A nanobody against a LytTR family transcriptional regulator

The starting design was a nanobody of 113 residues, seated against strands and loops of a LytTR family transcriptional regulator from Bacteroidota. Every structure and binding outcome described here came from computation, not experiment.

Target sequence: MQLGILLQQMSSKTENVKQIVIKDIDKTYFIKMDDILYCEAEGSYTKFYLTNSDPIFVSRNLRYYEDLLGPAGFFRTHHSCLVNPSKIKIYDRKTDSGTLILEGGHSIPVSQRKKEMVLQLLESRSF

Starting nanobody: EVQLVESGGGVVQPGGSLRLSCVASRINFRKIQFAWYRQTPGNQRDWLATITIESKEYYADSVKGRFTVSRDNAKNTVYLQMNSLRPEDTALYYCRDLKNGYWGQGTLVTVSS

The predicted pose of the binder on its target:
């Protein structure tokens, strides 16, 4: 079953630009998932960092977006950071907790608890 | 209001060096990571280097070994030392506040004989 899903996905050449709809109190945002670099907790708000526009603030906490974006592969690197793994360009392992550099140069912390999981995820994608 | 002001651009021969400065005002400089970018006409801005709040340095492959980013928290200034300059380094150079998204106005670097 999982192999059949993978083969069907590989045979579909359709580039799907998935959007996420984020409803806030006064605004609704329509954001391409591929435009999201990472999300950062800021108090009770979540800050979305985007590739081609200014950051946005939304009034839901980071856990909500971890649950929403997790199926798309976003993962928590730190208690305050949720990262789009497709945007990672550098993983610096020489720091005590590790640091990710994303597309556009954003530096993202990796907590000690997440270091091994991040390493396994990134090494599974390398040659 | 927040301002990022780049300076130090100019005309230099291939193989030469320039040092760019980015002075930030009205900003919590010590709590902000900064990056340098460059842009040629008709293209998007390309990331070059990032300096973190802990002064860790990260570089794009195209400039690694030739460019050095640094910061002076006492002067609210970020620097880009550019060595071994090449004609393809000709561009408008920007610094950016990565936390708040602010850009400077840019400083022009021209590498030509």
């Amino acid at each position: 079953m999982q192999l059949g899903i993978l083969l069907q996905q590989m045979s579909s050449k359709t580039e799907n630009v998935k959007q996420i709809v984020i409803k806030d109190i006064d605004k609704t945002y329509f954001i391409k998932m591929d435009d999201i670099l990472y999300c950062e907790a800021e108090g009770s708000y979540t800050k979305f960092y985007l590739t081609n526009s200014d950051p946005i603030f939304v009034s839901r906490n980071l856990r909500y977006y971890e649950d929403l974006l997790g199926p798309a592969g976003f993962f928590r690197t730190h208690h305050s950071c949720l990262v789009n793994p497709s945007k990672i360009k550098i993983y610096d392992r020489k720091t005590d907790s590790g640091t990710l550099i994303l597309e556009g140069g954003h530096s993202i912390p990796v907590s000690q608890r997440k270091k091994e999981m991040v390493l396994q995820l990134l090494e599974s994608r390398s040659f | 209001e927040v301002q990022l002001v780049e300076s130090g651009g100019g005309v230099v021969q291939p193989g030469g060096s320039l040092r760019l400065s980015c002075v930030a005002s009205r900003i919590n400089f010590r709590k902000i990571q900064f990056a340098w970018y460059r842009q040629t006409p008709g293209n998007q801005r390309d990331w070059l280097a990032t300096i973190t709040i802990e002064s860790k340095e990260y570089y794009a492959d195209s400039v690694k070994g030739r460019f050095t980013v640094s910061r002076d928290n006492a002067k609210n200034t970020v620097y880009l030392q550019m060595n071994s300059l090449r004609p393809e380094d000709t561009a408008l150079y920007y610094c950016r506040d990565l936390k708040n998204g602010y850009w400077g106005q840019g400083t022009l670097v021209t590498v030509s004989s």

Residues are numbered sequentially along each chain, not by an antibody convention. In the binder's framework, Trp47 lay against target Ile101, Gly104 and Gly105. Binder Tyr37, Thr50 and Gln33 hydrogen-bonded to the target backbone at Gly104, Gly105 and Ser107, respectively, while Tyr58 in CDR2 and Leu98 in CDR3 added packing. Each variant was made from the template, the best design up to that point.

The first variant combined Gln33Leu, Tyr59Leu and Arg96Glu. Gln33 had bonded to target Ser107, while Tyr59 and Arg96 grazed target Ile90 and His106. Predicted binding went down sharply. No reliable pose emerged, perhaps partly because leucine's side chain cannot form glutamine's hydrogen bond.

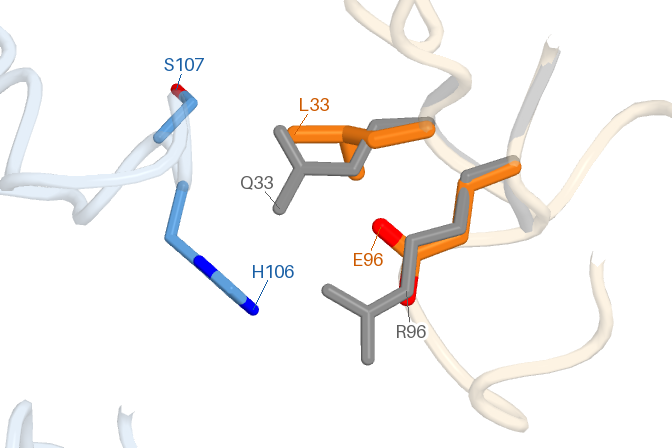
Gln33Leu and Arg96Glu on the template's pose near target His106 and Ser107, with old side chains gray, new ones orange and target residues blue. Dashes in these pictures mark polar contacts in a single prediction; the description keeps to bonds found in a majority of the models.

Thr50Leu, Arg96Asn and Leu98Arg came next. Thr50 had bonded to target Gly105, and Leu98 rested on target His106, which Arg96 brushed. The variant was predicted to come out far behind the template. It could not be placed with confidence, plausibly because a hydroxyl was lost and a charge entered a packing site.

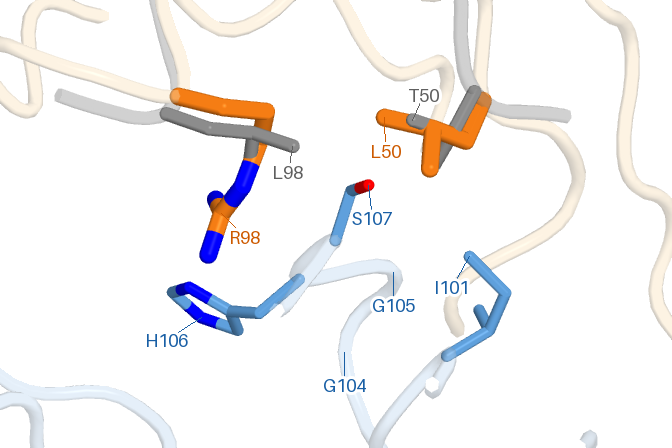
Leu98Arg and Thr50Leu near target Gly105 and His106.

Leu98Tyr alone replaced the side chain resting on target His106. Computed affinity sank far below the template's. No dependable pose remained, suggesting that the site had little room for an aromatic ring.

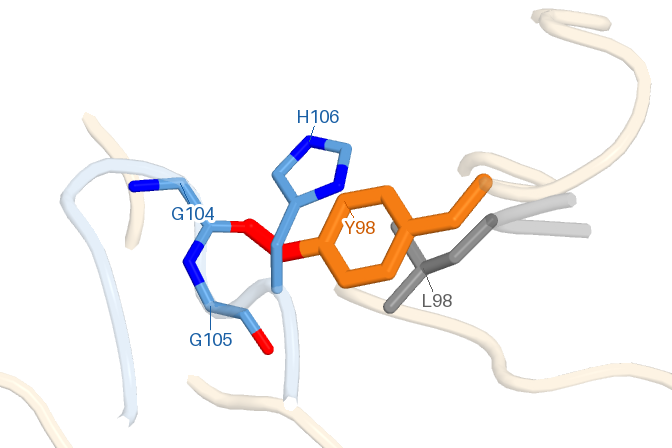
Leu98Tyr beside target Gly104, Gly105 and His106.

Gln33Tyr, Tyr58Ser and Lys99Leu altered residues that had hydrogen-bonded to target Ser107, Asp92 and Lys47, respectively. With these substitutions, modelled affinity fell steeply. The binder found no convincing seat, and losing the Tyr58 ring from target Asp92, Thr99 and Ile101 may have contributed.

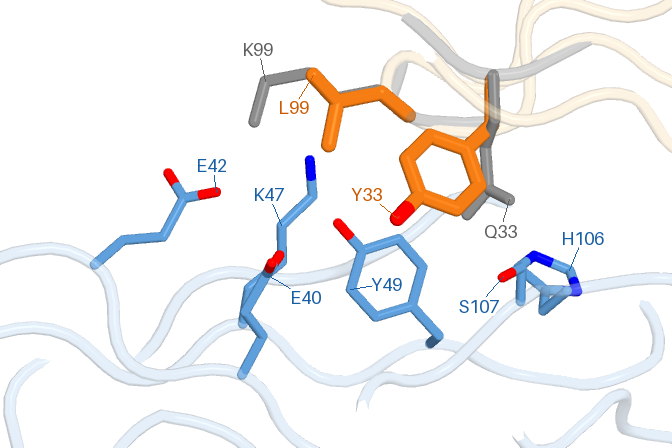
Lys99Leu and Gln33Tyr on the template's pose, near target Lys47 and Ser107.

Tyr58Phe, Leu98Ile and Gly101Glu were made together. Tyr58 had bonded to target Asp92, Leu98 met target His106, and binder Gly101 skimmed target Asp54. The prediction marked this set a heavy loser. Its placement was uncertain, and the damage could not be assigned to any one substitution.

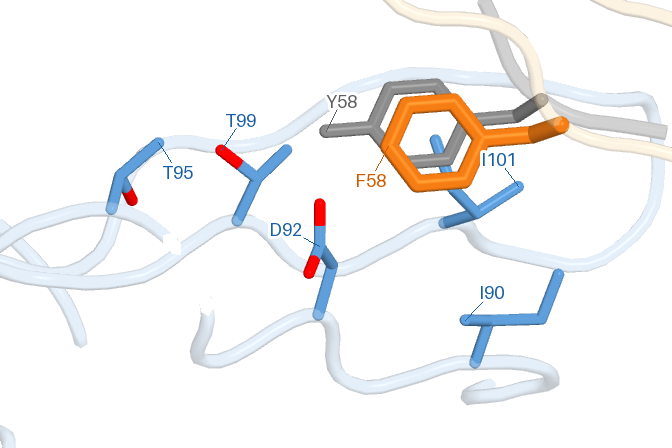
Tyr58Phe among target Asp92, Thr99 and Ile101.

Thr52Asp, Lys56Arg and Glu57Asp all lay in CDR2. Thr52 had grazed target Ser107, Lys56 leaned on target Thr95, and Glu57 had no lasting partner. Predicted binding went up, and this variant became the template. Asp57 formed a salt bridge and a backbone hydrogen bond with target Lys94, against which Arg56 also settled. Binder Trp47 reached target Ile90, while Tyr58 lost its bond to target Asp92. Engaging Lys94 probably helped, although no substitution was isolated.

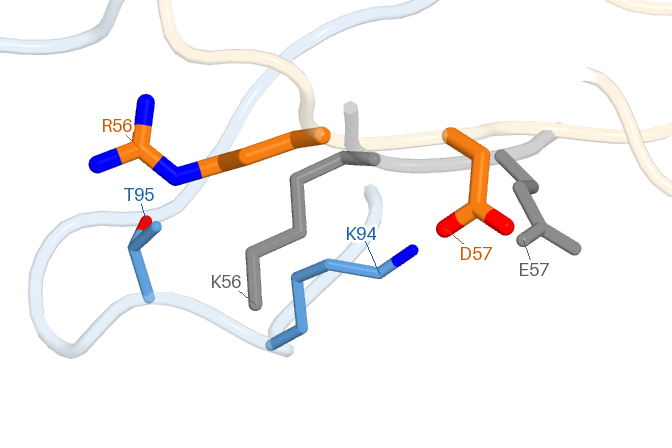
Lys56Arg and Glu57Asp beside target Lys94 and Thr95.

Gln33His, Lys99Ile and Asn100Trp followed. Gln33 still bonded to target Ser107, Lys99 held target Glu42 by charge and Lys47 through its backbone, and Asn100 brushed target Lys47 and Pro55. The variant was expected to trail the template badly. No trustworthy pose was found, possibly reflecting the lost salt bridge or the added bulk.

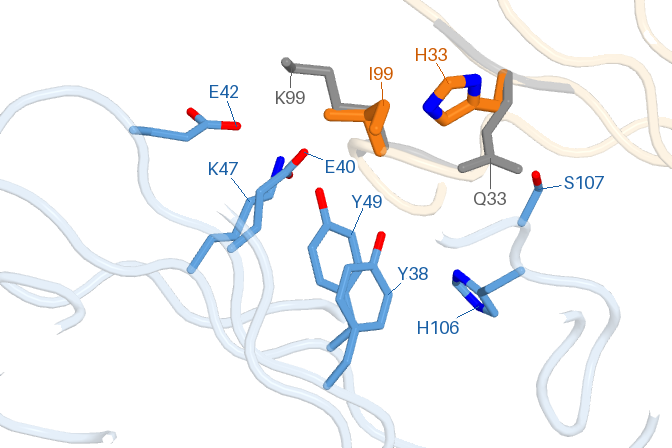
Lys99Ile and Gln33His on the template's pose, near target Glu42, Lys47 and Ser107.

Arg56Tyr, Asp57Glu and Tyr58Phe changed the residues gathered around target Lys94, of which Tyr58 also bonded to target Thr99. Predicted affinity stayed roughly level, so the template was kept. Tyr56 preserved the packing, Glu57 kept the backbone bond without the salt bridge, and Phe58 lost the hydrogen bond but reached target Ser107. The ring at position 58 therefore seemed more important than its hydroxyl.

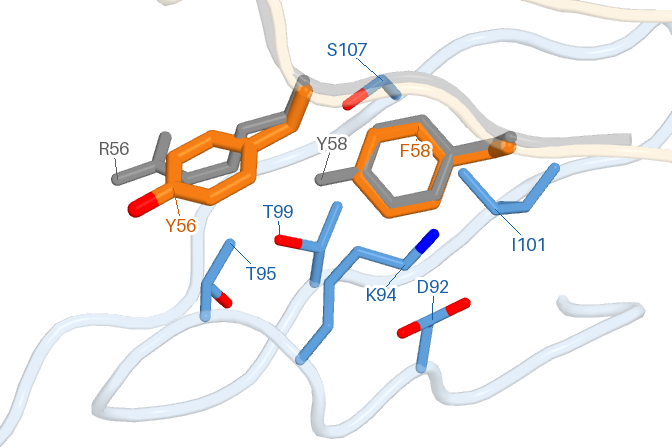
Tyr58Phe and Arg56Tyr near target Lys94, Thr95, Thr99 and Ile101.

Leu98Ile, now alone, reshaped the side chain against target His106. With it, computed affinity fell. Ile98 still met His106, but binder Tyr37 lost its packing on target Gly104, and Lys99 switched from target Glu42 to Glu40. Branching nearer the backbone may have shifted the binder's seating.

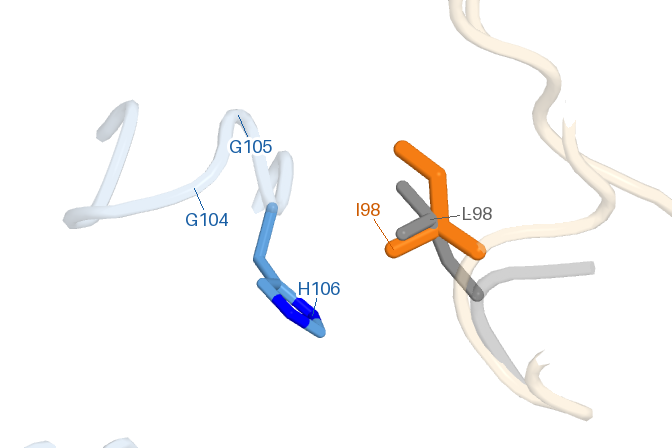
Leu98Ile beside target Gly104, Gly105 and His106.

Gln33Asp, Glu54Arg and Gly101Asn were then combined. Gln33 had bonded to the backbone of target Ser107, Glu54 lacked a regular partner, and Gly101 grazed target Asp54 and Pro55. The set was a predicted winner and became the template. Asp33 bonded to Ser107 and Asn101 to target Asp54, while Arg54 remained unengaged and Lys99 lost its bridge to target Glu42. The new CDR3 bond was a plausible, though unseparated, source of the gain.

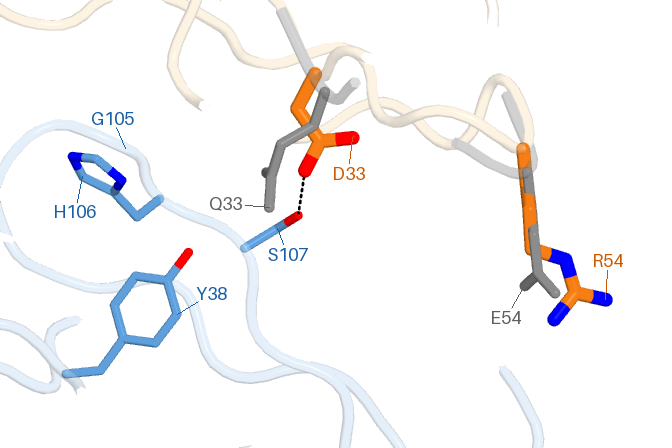
Gln33Asp and Glu54Arg with target Tyr38, His106 and Ser107.

Arg56Leu replaced a side chain lying on target Thr95. Predicted binding went up greatly, and the substitution was carried forward. Leu56 itself only skimmed target Lys94 and Thr95, but binder Asp52 now bonded to target Ser107, Arg54 bonded to target Thr99, and Lys99 paired with target Glu40. Binder Asp33 lost its bond and Tyr37 its packing. Removing a long, positive side chain near Arg54 and target Lys94 may have let CDR2 settle better.

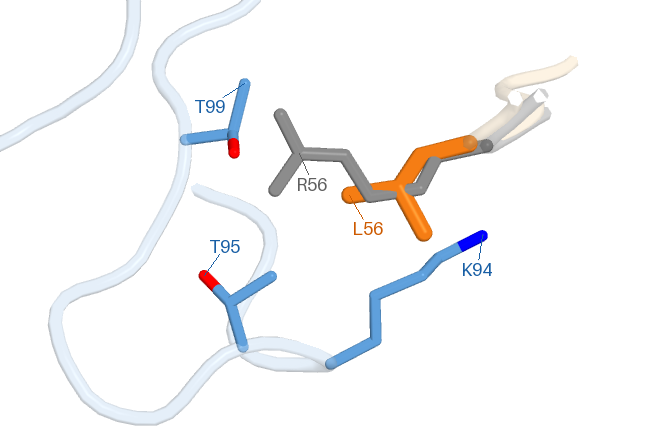
Arg56Leu near target Lys94, Thr95 and Thr99.

Arg54Glu, Leu56Lys and Asn101Gly restored starting residues. Arg54 and Asn101 had bonded to target Thr99 and Asp54, and Leu56 lightly touched target Lys94 and Thr95. The variant was predicted to finish far behind the template. Its pose was unresolved, consistent with removing those bonding side chains and returning a positive charge to position 56.

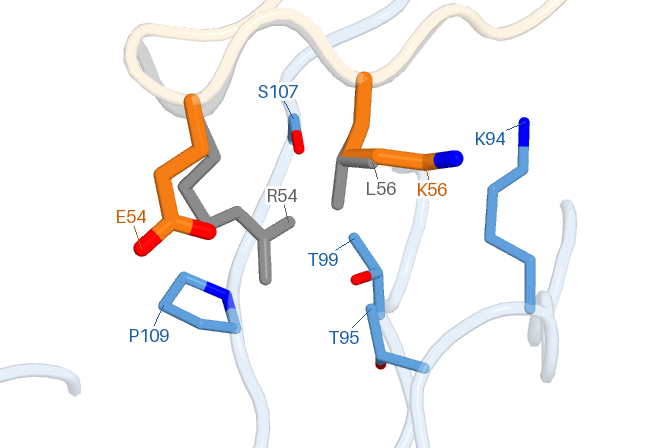
Arg54Glu and Leu56Lys on the template's pose, near target Lys94, Thr95 and Thr99.

Tyr58Arg exchanged the ring that covered target Asp92, Lys94, Thr99 and Ile101. Modelled affinity sank far below the template's. No reliable arrangement emerged, presumably because a flexible, charged chain could not replace a broad aromatic face beside Lys94.

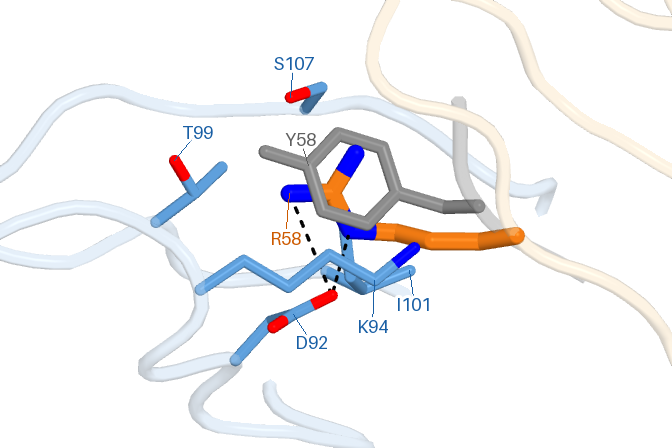
Tyr58Arg among target Asp92, Lys94, Thr99 and Ile101.

Asp52Glu lengthened the side chain bonded to target Ser107. With this substitution, predicted affinity fell sharply. The binder adopted a different pose, in which Glu52 bonded to target Ser44. The original site apparently could not accommodate the extra methylene.

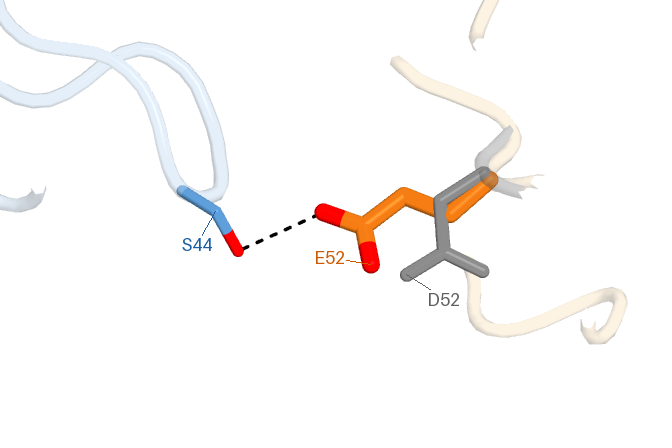
Asp52Glu near target Ser44, with the template laid onto the variant's pose.

Arg54Pro, Asn100Lys and Asn101Phe were introduced together. Arg54 and Asn101 had bonded to target Thr99 and Asp54, while Asn100 grazed target Lys47 and Pro55. The computation made this variant a loser by a wide margin. Pro54 and Lys100 found no stable partners, and Asp52 released target Ser107. Phe101 spread over target Asn52, Ser53 and Asp54, and Tyr37 regained its packing, but these contacts seemingly could not repay the lost hydrogen bonds.

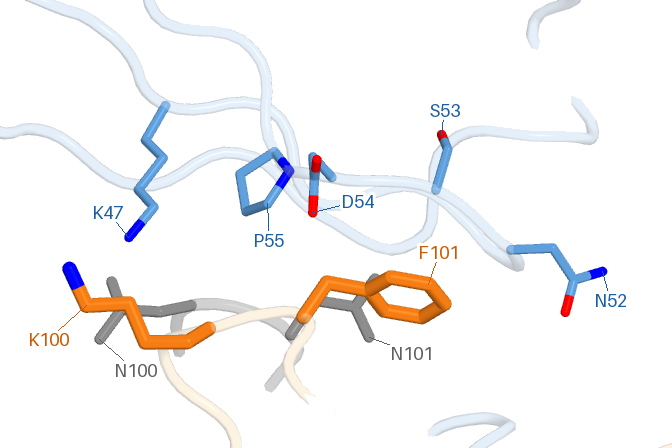
Asn101Phe and Asn100Lys near target Lys47, Asn52, Ser53 and Asp54.

Asp33Glu extended a residue that by now only brushed target Ser107. Predicted binding went down. Glu33 bonded to Ser107, including its backbone, but binder Asp52 lost its own bond there, and Tyr58 shifted its packing from target Lys94 to Ser107. The acidic side chains may have competed for the same serine.

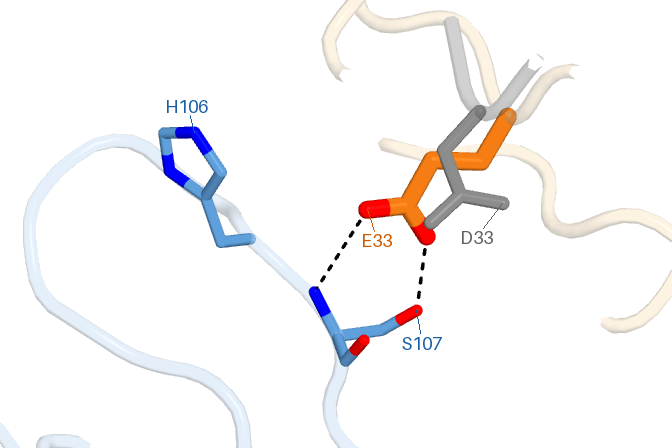
Asp33Glu beside target His106 and Ser107.

Arg54Phe replaced the binder side chain bonded to target Thr99. The variant was expected to come out behind the template. Phe54 made no persistent contact, and the links from Asp52 to target Ser107 and from Lys99 to target Glu40 disappeared. Arginine's hydrogen bond had probably helped to steady the wider interface.

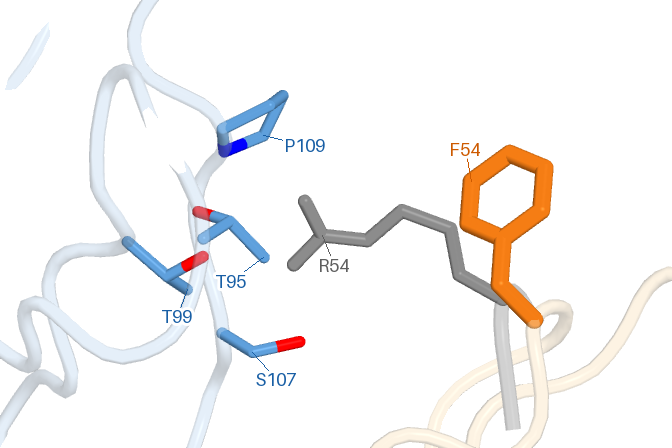
Arg54Phe near target Thr95, Thr99, Ser107 and Pro109.

The best design overall was the template that emerged from Arg56Leu. Relative to the start, it carried Gln33Asp, Thr52Asp, Glu54Arg, Lys56Leu, Glu57Asp and Gly101Asn, and it was predicted to bind far better, through a confidently modelled interface.

Final nanobody: EVQLVESGGGVVQPGGSLRLSCVASRINFRKIDFAWYRQTPGNQRDWLATIDIRSLDYYADSVKGRFTVSRDNAKNTVYLQMNSLRPEDTALYYCRDLKNNYWGQGTLVTVSS

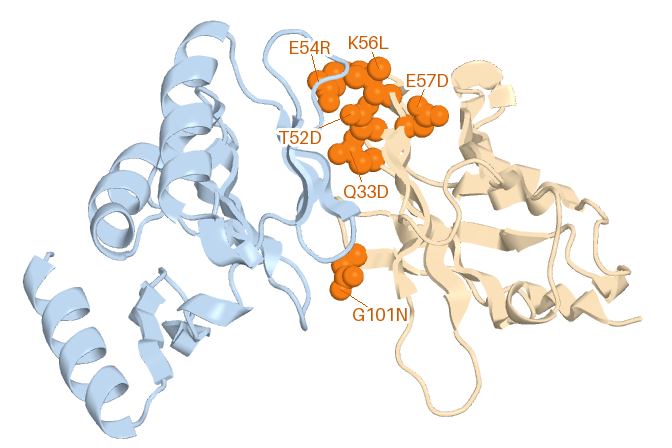
The final complex, with the target pale blue, the binder pale orange and side chains that differ from the start as orange spheres.

Against this target, the predictions favored a binder that kept Tyr37 and Thr50 bonded to the target backbone at Gly104 and Gly105, with Trp47 over target Ile90 and Ile101. They favored an aromatic ring at binder position 58 and leucine at 98 against target His106. Around this core, the preferred side chains were polar: a short acid at 52 for target Ser107, arginine at 54 for target Thr99, an acid at 57 for target Lys94, lysine at 99 for target Glu40, and asparagine at 101 for target Asp54. Support for the choices at 57, 99 and 101 came only from combined substitutions. Leucine was preferred to arginine at binder position 56, despite touching the target less. The changes to avoid were lengthening the acids at 33 and 52, putting tyrosine or isoleucine at 98 or arginine at 58, and trading Arg54 for a nonpolar residue.